The target is a DUF1918 domain-containing protein from Streptomyces.

Target sequence: MTGGGSGRGEESEEEPPEVAIGSAVRDLRDGRVGDVLDVRPGLVRLRPLCGGREWEAAPDEIRPLTPREQLSARLAAANARSRHPRP

Starting minibinder: HLSKKEIFLIKMEILFKFFEKNIKSKLKYFSKEEIKYIKEEYKSFYKNYEFLKNFEEEELSEEEEKLLKESVENMKNFLKNILEEIKKLQQ

Co-folded model of the target and the binder:
């Protein structure tokens, strides 16, 4: 039992996480939409819905999509893939 | 009676049943790479169907309706292309 960092997860166990792995978020800096791949202190790793190069953002640089936004974004991404099917 | 959401869910359900009944057992004739592609695309259609099924709003915007109509057509074309390939493999 270390000072202050005890079983409360010393780390941010007592803070609710703002984003969950697998959820969709918008990058507030440029409007990109992506899936959360990984969450670390101060860093969230993201992937575009259509696939492609991953990028990173701070937790305060992103927000979760609403269910309505997610519906539209995921359908648009899937439809775009169908227009350009692999080979 | 039926909302536009429910109509689209029914259309997708018919297409999923068609795949399960007429295509799934014939996937064994495809290459490993082709099977992976088909499974990934099927999973993508299914995930979007599940998201819509769990979507709490019954009324859809015009944009959402357009996106869903496109998704249904894409699923139809996906199944059509698989059937055409099955015919080639069975000749």

All structures and effects reported here come from computational predictions of the interface, not from measurements.

## Design 1

The substitutions F55M, E59Y, E64P and N74R are predicted to severely compromise affinity. The original binder residues touch target Pro67, Arg68, Leu71, Asn79 and Ser82, whereas the variant cannot be placed reliably. Proline removes the salt bridge from binder Glu64 to target Arg68 and may distort helix 3, though its effect is not isolated.

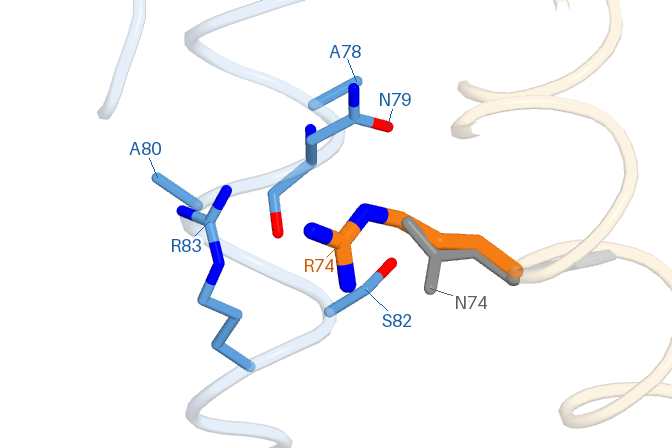
N74R overlaid on the earlier pose near target Asn79, Ser82 and Arg83, with the old side chain gray, the new one orange and target residues blue. In every panel, a dashed line is a polar contact in that particular model; some don't hold up in repeat predictions, and the text doesn't count them.

## Design 2

With K24S, S31R, N48D and F55K, the binder likely ranks far below the starting design. No dependable complex emerges. Binder loop positions 24 and 31 have no lasting contacts to lose, so the likelier cause is new charge where Asn48 meets target Leu75 and Phe55 covers target Pro67, Arg68 and Leu71.

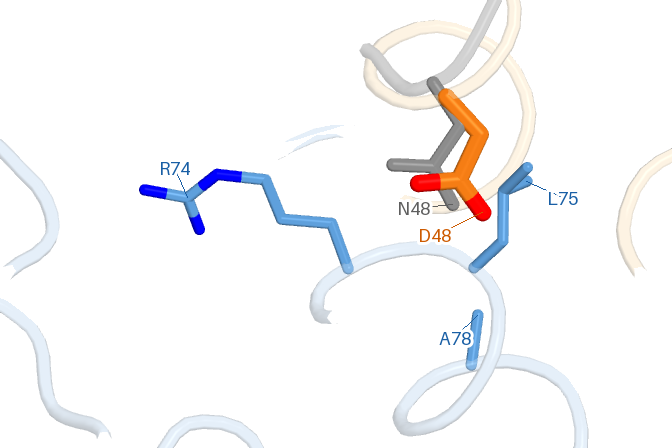
N48D overlaid on the earlier pose, beside target Arg74, Leu75 and Ala78.

## Design 3

If K43L and F51R are introduced, binding is expected to improve. In binder helix 2, Phe51 lies against target Pro67, Gln70 and Leu71, while Arg51 rests on target Arg74, which binder Asn48 now also touches. Position 43 stays off the interface. The contacts do not readily explain the gain, since the two arginines bring like charges together. Both substitutions carry forward in the best design so far.

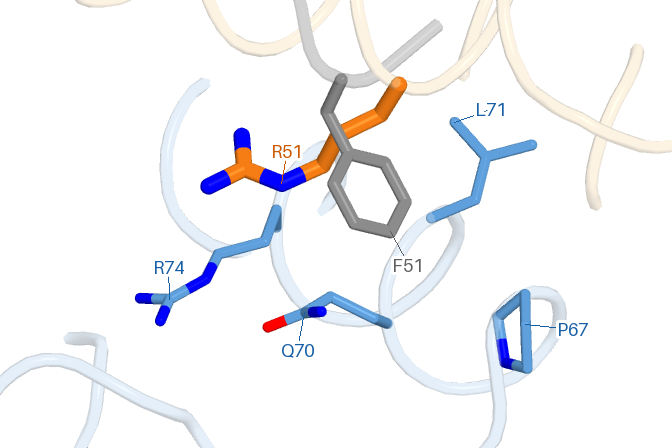
F51R with target Pro67, Gln70, Leu71 and Arg74.

## Design 4

As for N48S, E59N, E64L and L68P, the binder ends up with far weaker predicted binding than design 3. Its placement becomes uncertain. Binder Leu64 cannot keep the salt bridge to target Arg68, and Pro68 puts a helix breaker where leucine rests on target Leu75. Either could be costly.

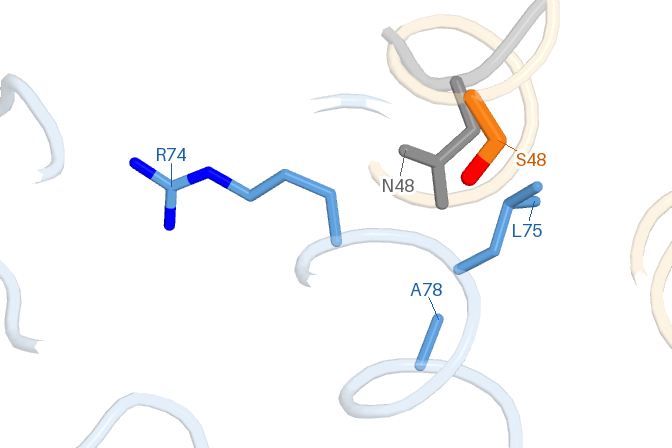
N48S superimposed on the earlier pose, near target Arg74, Leu75 and Ala78.

## Design 5

The combination of E59Y, E64D, L67V and L68Y sharply reduces modelled affinity. The new contacts cannot be read reliably. In binder helix 3, the shorter Asp64 may struggle to reach target Arg68, while valine and tyrosine may fit around target Leu75 less well than the leucines they replace.

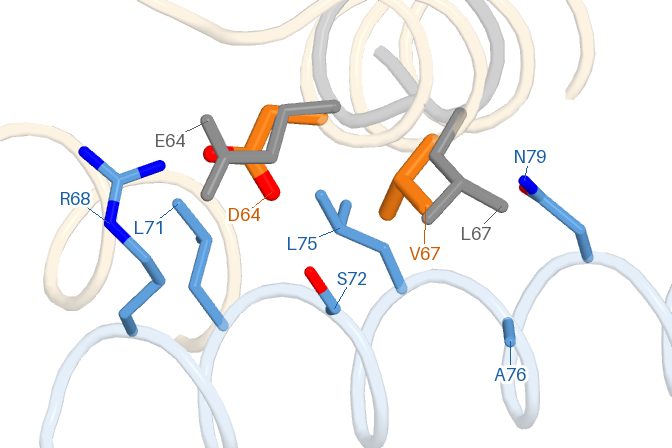
L67V and E64D on the earlier pose, with target Arg68, Ser72, Leu75 and Ala76.

## Design 6

With E64G, L67E, L68A and E70D, the binder is predicted to rank far below design 3. It finds no convincing position on the target. Plausibly, helix 3 loses too much at once: the charge pairing with target Arg68, the leucines covering target Leu75, and some reach toward target Arg83.

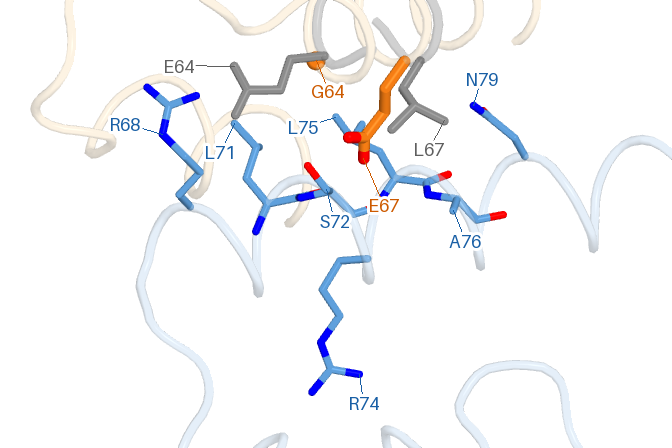
L67E and E64G on the earlier pose, with target Arg68, Ser72, Leu75 and Asn79.

## Design 7

If K24P and N74I are introduced, predicted binding stays about the same. Binder Ile74 gives up asparagine's hydrogen bond to target Asn79 but still touches Asn79 and Ser82. Binder Glu70 and Glu41 gain hydrogen bonds to those residues, respectively, which may compensate. Position 24 remains out of contact, and design 3 is kept.

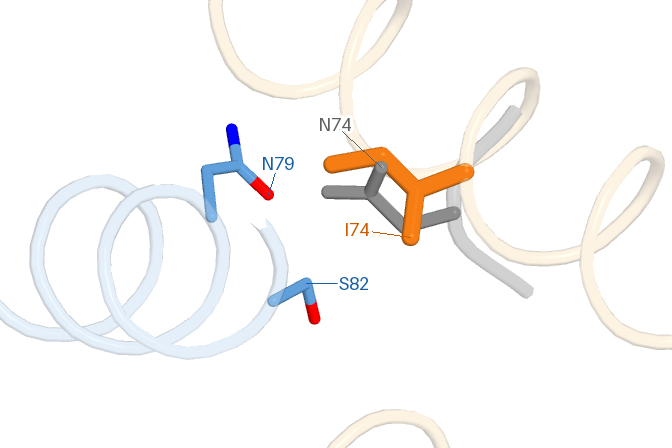
N74I with target Asn79 and Ser82.

## Design 8

As for E64M and N74V, the binder is expected to bind worse. Binder Met64 lies against target Leu71 and Ser72 but loses the salt bridge to Arg68, which pairs with binder Glu57 instead. Binder Val74 still touches target Ser82 but cannot hydrogen-bond to Asn79 through its side chain. Since design 7 tolerates a nonpolar residue at 74, E64M is the likelier cause.

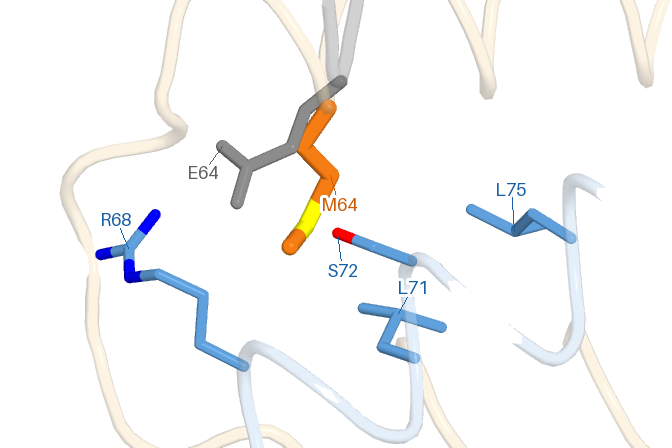
E64M with target Arg68, Leu71, Ser72 and Leu75.

## Design 9

The substitutions N48V, E58D, E70L and S71T leave computed affinity about unchanged. Binder Val48 keeps contact with target Arg74 and Leu75, and position 58 stays off the interface. Binder Leu70 loses the salt bridge to target Arg83, while Thr71 gains hydrogen bonding to target Asn79. Gains and losses here and elsewhere may cancel. Design 3 remains the best design so far.

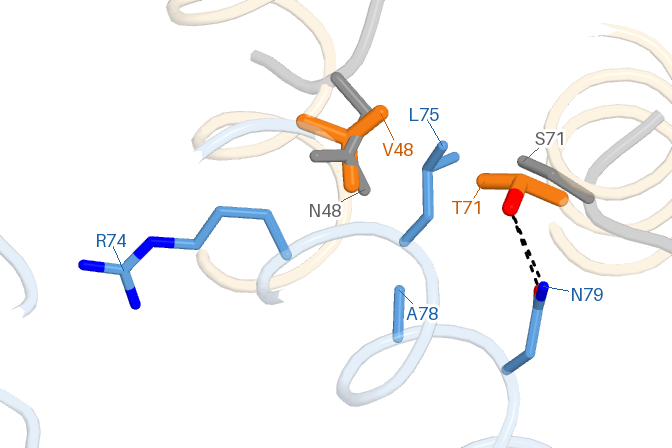
N48V and S71T with target Arg74, Leu75, Ala78 and Asn79.

## Design 10

With R51F and L52F, the binder likely ranks far below design 3. Binder Phe51 leaves target Arg74 and returns to Pro67, Gln70 and Leu71, while binder Phe52 touches target Leu71 as leucine does. The result fits a preference for arginine at 51, but extra bulk at 52 may contribute, and the contacts alone do not explain so large a drop.

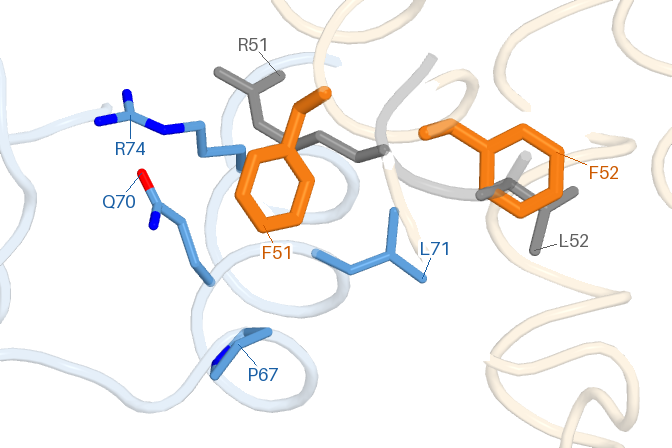
R51F and L52F with target Pro67, Gln70, Leu71 and Arg74.

## Design 11

If E57Y, S71R, I82T and L83E are introduced, binding is predicted to improve. Binder Ser71 only grazes the target, whereas Arg71 lies along target Leu75, Ala78 and Asn79, with a backbone hydrogen bond to Asn79. In the binder loop, Tyr57 adds contact with target Arg68, and an aromatic ring generally suits an arginine partner. Binder Arg51 also spreads onto target Gln70 and Leu71, while binder positions 82 and 83 stay off the interface. Broader packing probably explains the gain, though no substitution is isolated. All four carry forward in the new best design so far.

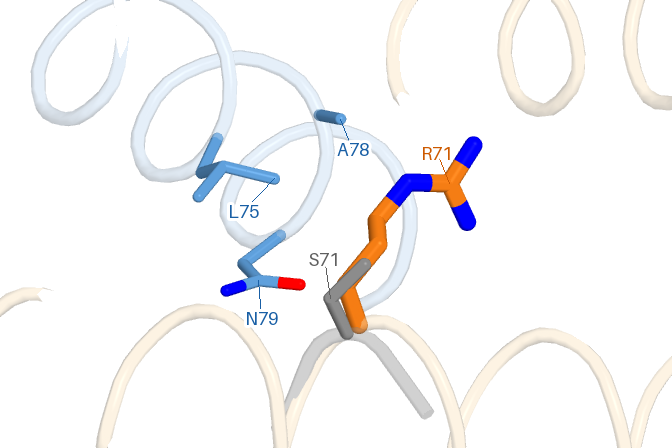
S71R with target Leu75, Ala78 and Asn79.

## Design 12

As for R51V, F55V, L60V and R71Y, modelled binding ends up far worse than in design 11. Binder Val51 loses target Leu71, and Val55 reaches only target Pro67, suggesting that valine is too short for this patch. Binder position 60 remains marginal. Binder Tyr71 keeps the backbone hydrogen bond to target Asn79 but no longer packs against it.

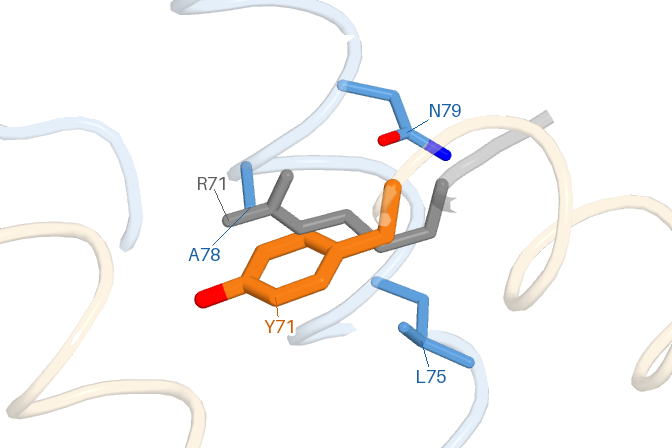
R71Y with target Leu75, Ala78 and Asn79.

## Design 13

The set E59W, E64S, L68Y and N74Q greatly compromises predicted affinity. No trustworthy arrangement is found. Binder Ser64 lacks the charge to pair with target Arg68, and the larger Trp59 and Tyr68 may crowd target Arg68 and Leu75. Binder Gln74 may also shift the hydrogen bond to target Asn79.

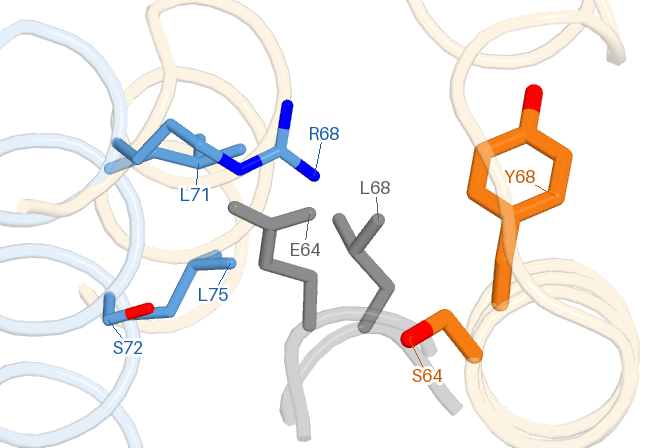
E64S and L68Y on the earlier pose, with target Arg68, Leu71, Ser72 and Leu75.

## Design 14

With E40Y, E64Q, L67Y and L68I, the binder is expected to rank far below design 11. Its position on the target is unresolved. The substitutions remove the acids that pair with target Arg86 and Arg68 and reshape the leucine surface facing target Leu75, so both charge and fit may suffer.

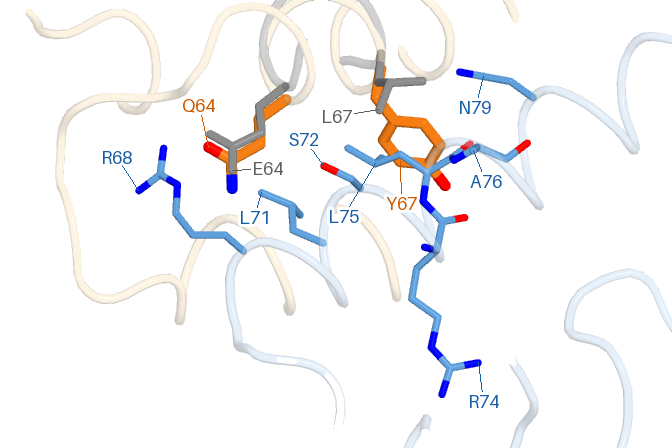
L67Y and E64Q on the earlier pose, with target Arg68, Leu71, Leu75 and Ala76.

## Design 15

If E40L, L68F, E70R and R71E are introduced, computed binding weakens greatly. Binder positions 40 and 70 lose their salt bridges to target Arg86 and Arg83. Binder Glu71 retains target Leu75 but loses Ala78 and Asn79. Binder Phe68 reaches target Leu71 as well as Leu75, apparently without offsetting these losses.

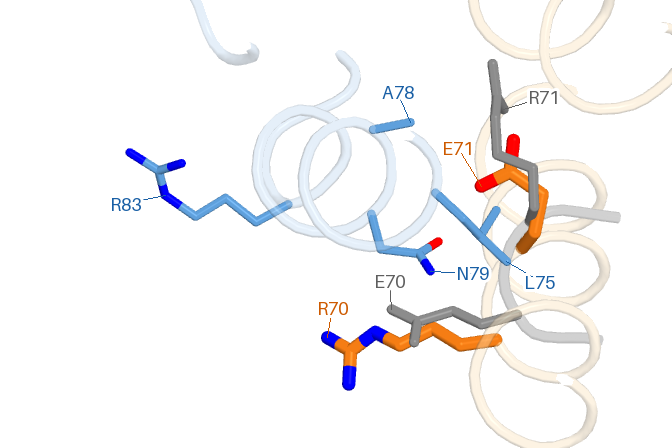
R71E and E70R with target Leu75, Ala78, Asn79 and Arg83.

## Design 16

As for F55Q, E59D, L67T and R71H, the binder is predicted to bind worse. Binder Gln55 and His71 add hydrogen bonds to the target's Pro67 backbone and Asn79, respectively, and Asp59 keeps its backbone bond to target Arg68. However, packing shrinks: Gln55 leaves target Arg68, Thr67 leaves target Ser72 and Ala76, and His71 leaves target Ala78. The new polar contacts seem a poor trade for that coverage.

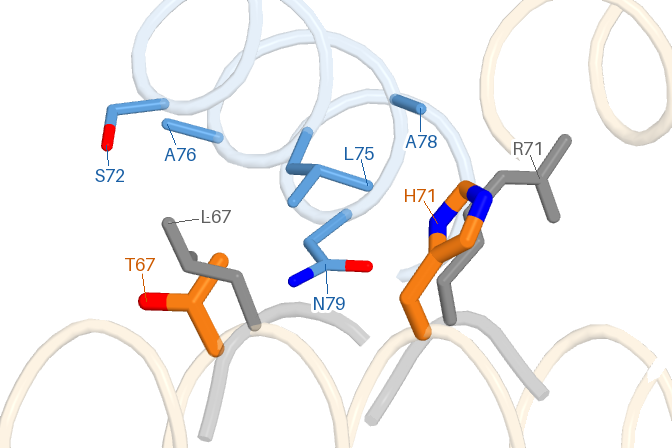
R71H and L67T with target Ser72, Leu75, Ala76, Ala78 and Asn79.

## Design 17

The pair E64M and L68M sharply lowers expected affinity. The binder can no longer be placed with confidence. E64M removes the salt bridge to target Arg68, yet still allows a defined complex in design 8. This hints that binder Leu68's fit against target Leu75 matters too, although the two designs differ elsewhere.

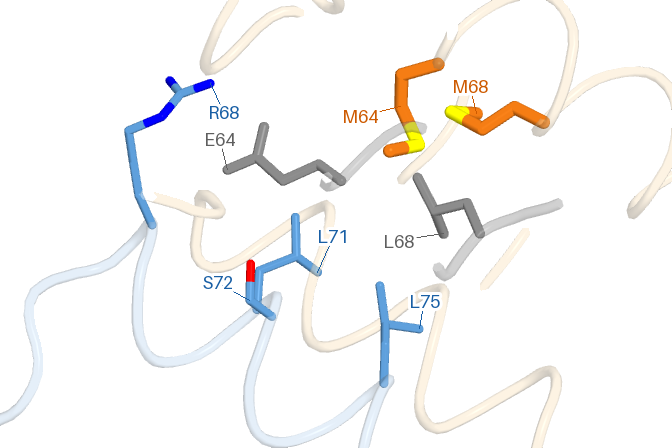
E64M and L68M on the earlier pose, with target Arg68, Leu71, Ser72 and Leu75.

## Design 18

With R51A and E70A, the binder likely ranks below the best design so far. Binder Ala51 still touches target Gln70 and Leu71 but not Arg74. Binder Ala70 loses the salt bridge to target Arg83 and only brushes Asn79. Either truncation could account for the decline.

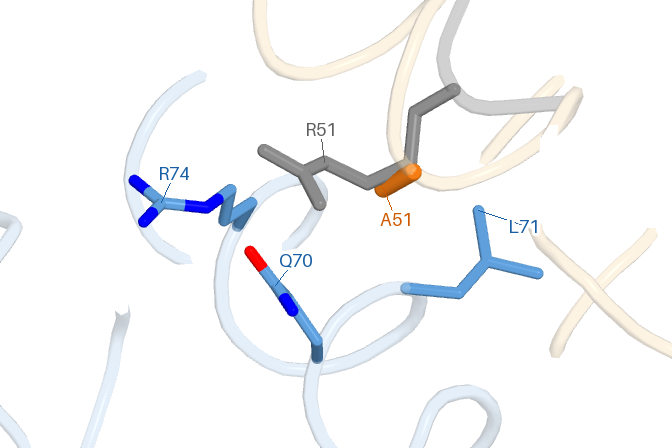
R51A with target Gln70, Leu71 and Arg74.

## Final design

Design 11 is the best overall and is predicted to bind far better than the start. It carries K43L, F51R, E57Y, S71R, I82T and L83E.

Final sequence: HLSKKEIFLIKMEILFKFFEKNIKSKLKYFSKEEIKYIKEEYLSFYKNYERLKNFEYEELSEEEEKLLKERVENMKNFLKNTEEEIKKLQQ

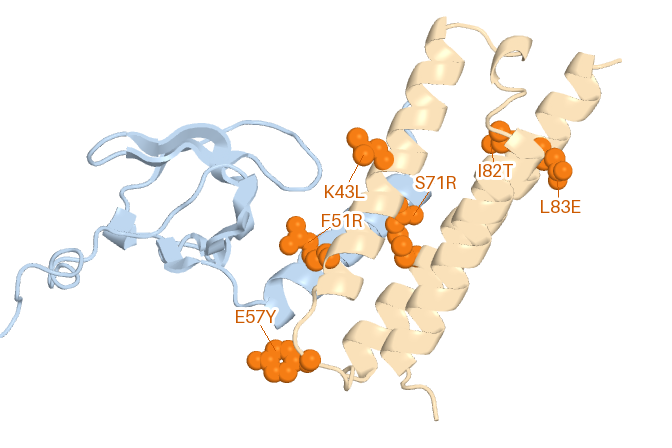
The final complex, with the target pale blue, the binder pale orange and side chains that differ from the start as orange spheres.

## What the target wants

The predictions favor broad packing along the target helix. Binder Leu67 and Leu68, with Asn48, cover target Leu75, while Phe55 covers target Pro67, Arg68 and Leu71. Long arginine side chains at binder positions 51 and 71 and an aromatic Tyr57 accompany the gains, though none is tested alone.

Around this core, the predictions favor acids facing the target's arginines: binder Glu64 with Arg68, Glu70 with Arg83 and Glu40 with Arg86. Binder Ser44 and Asn74 add hydrogen bonds to target Arg81 and Asn79. Binder positions 48, 70 and 74 accept nonpolar residues in some combinations.

The changes to avoid are shortening binder Arg51, removing the charge of Glu64, putting proline in helix 3, and replacing Phe55, Leu67 or Leu68. Every design with one of these is predicted to bind worse, although each also carries other substitutions.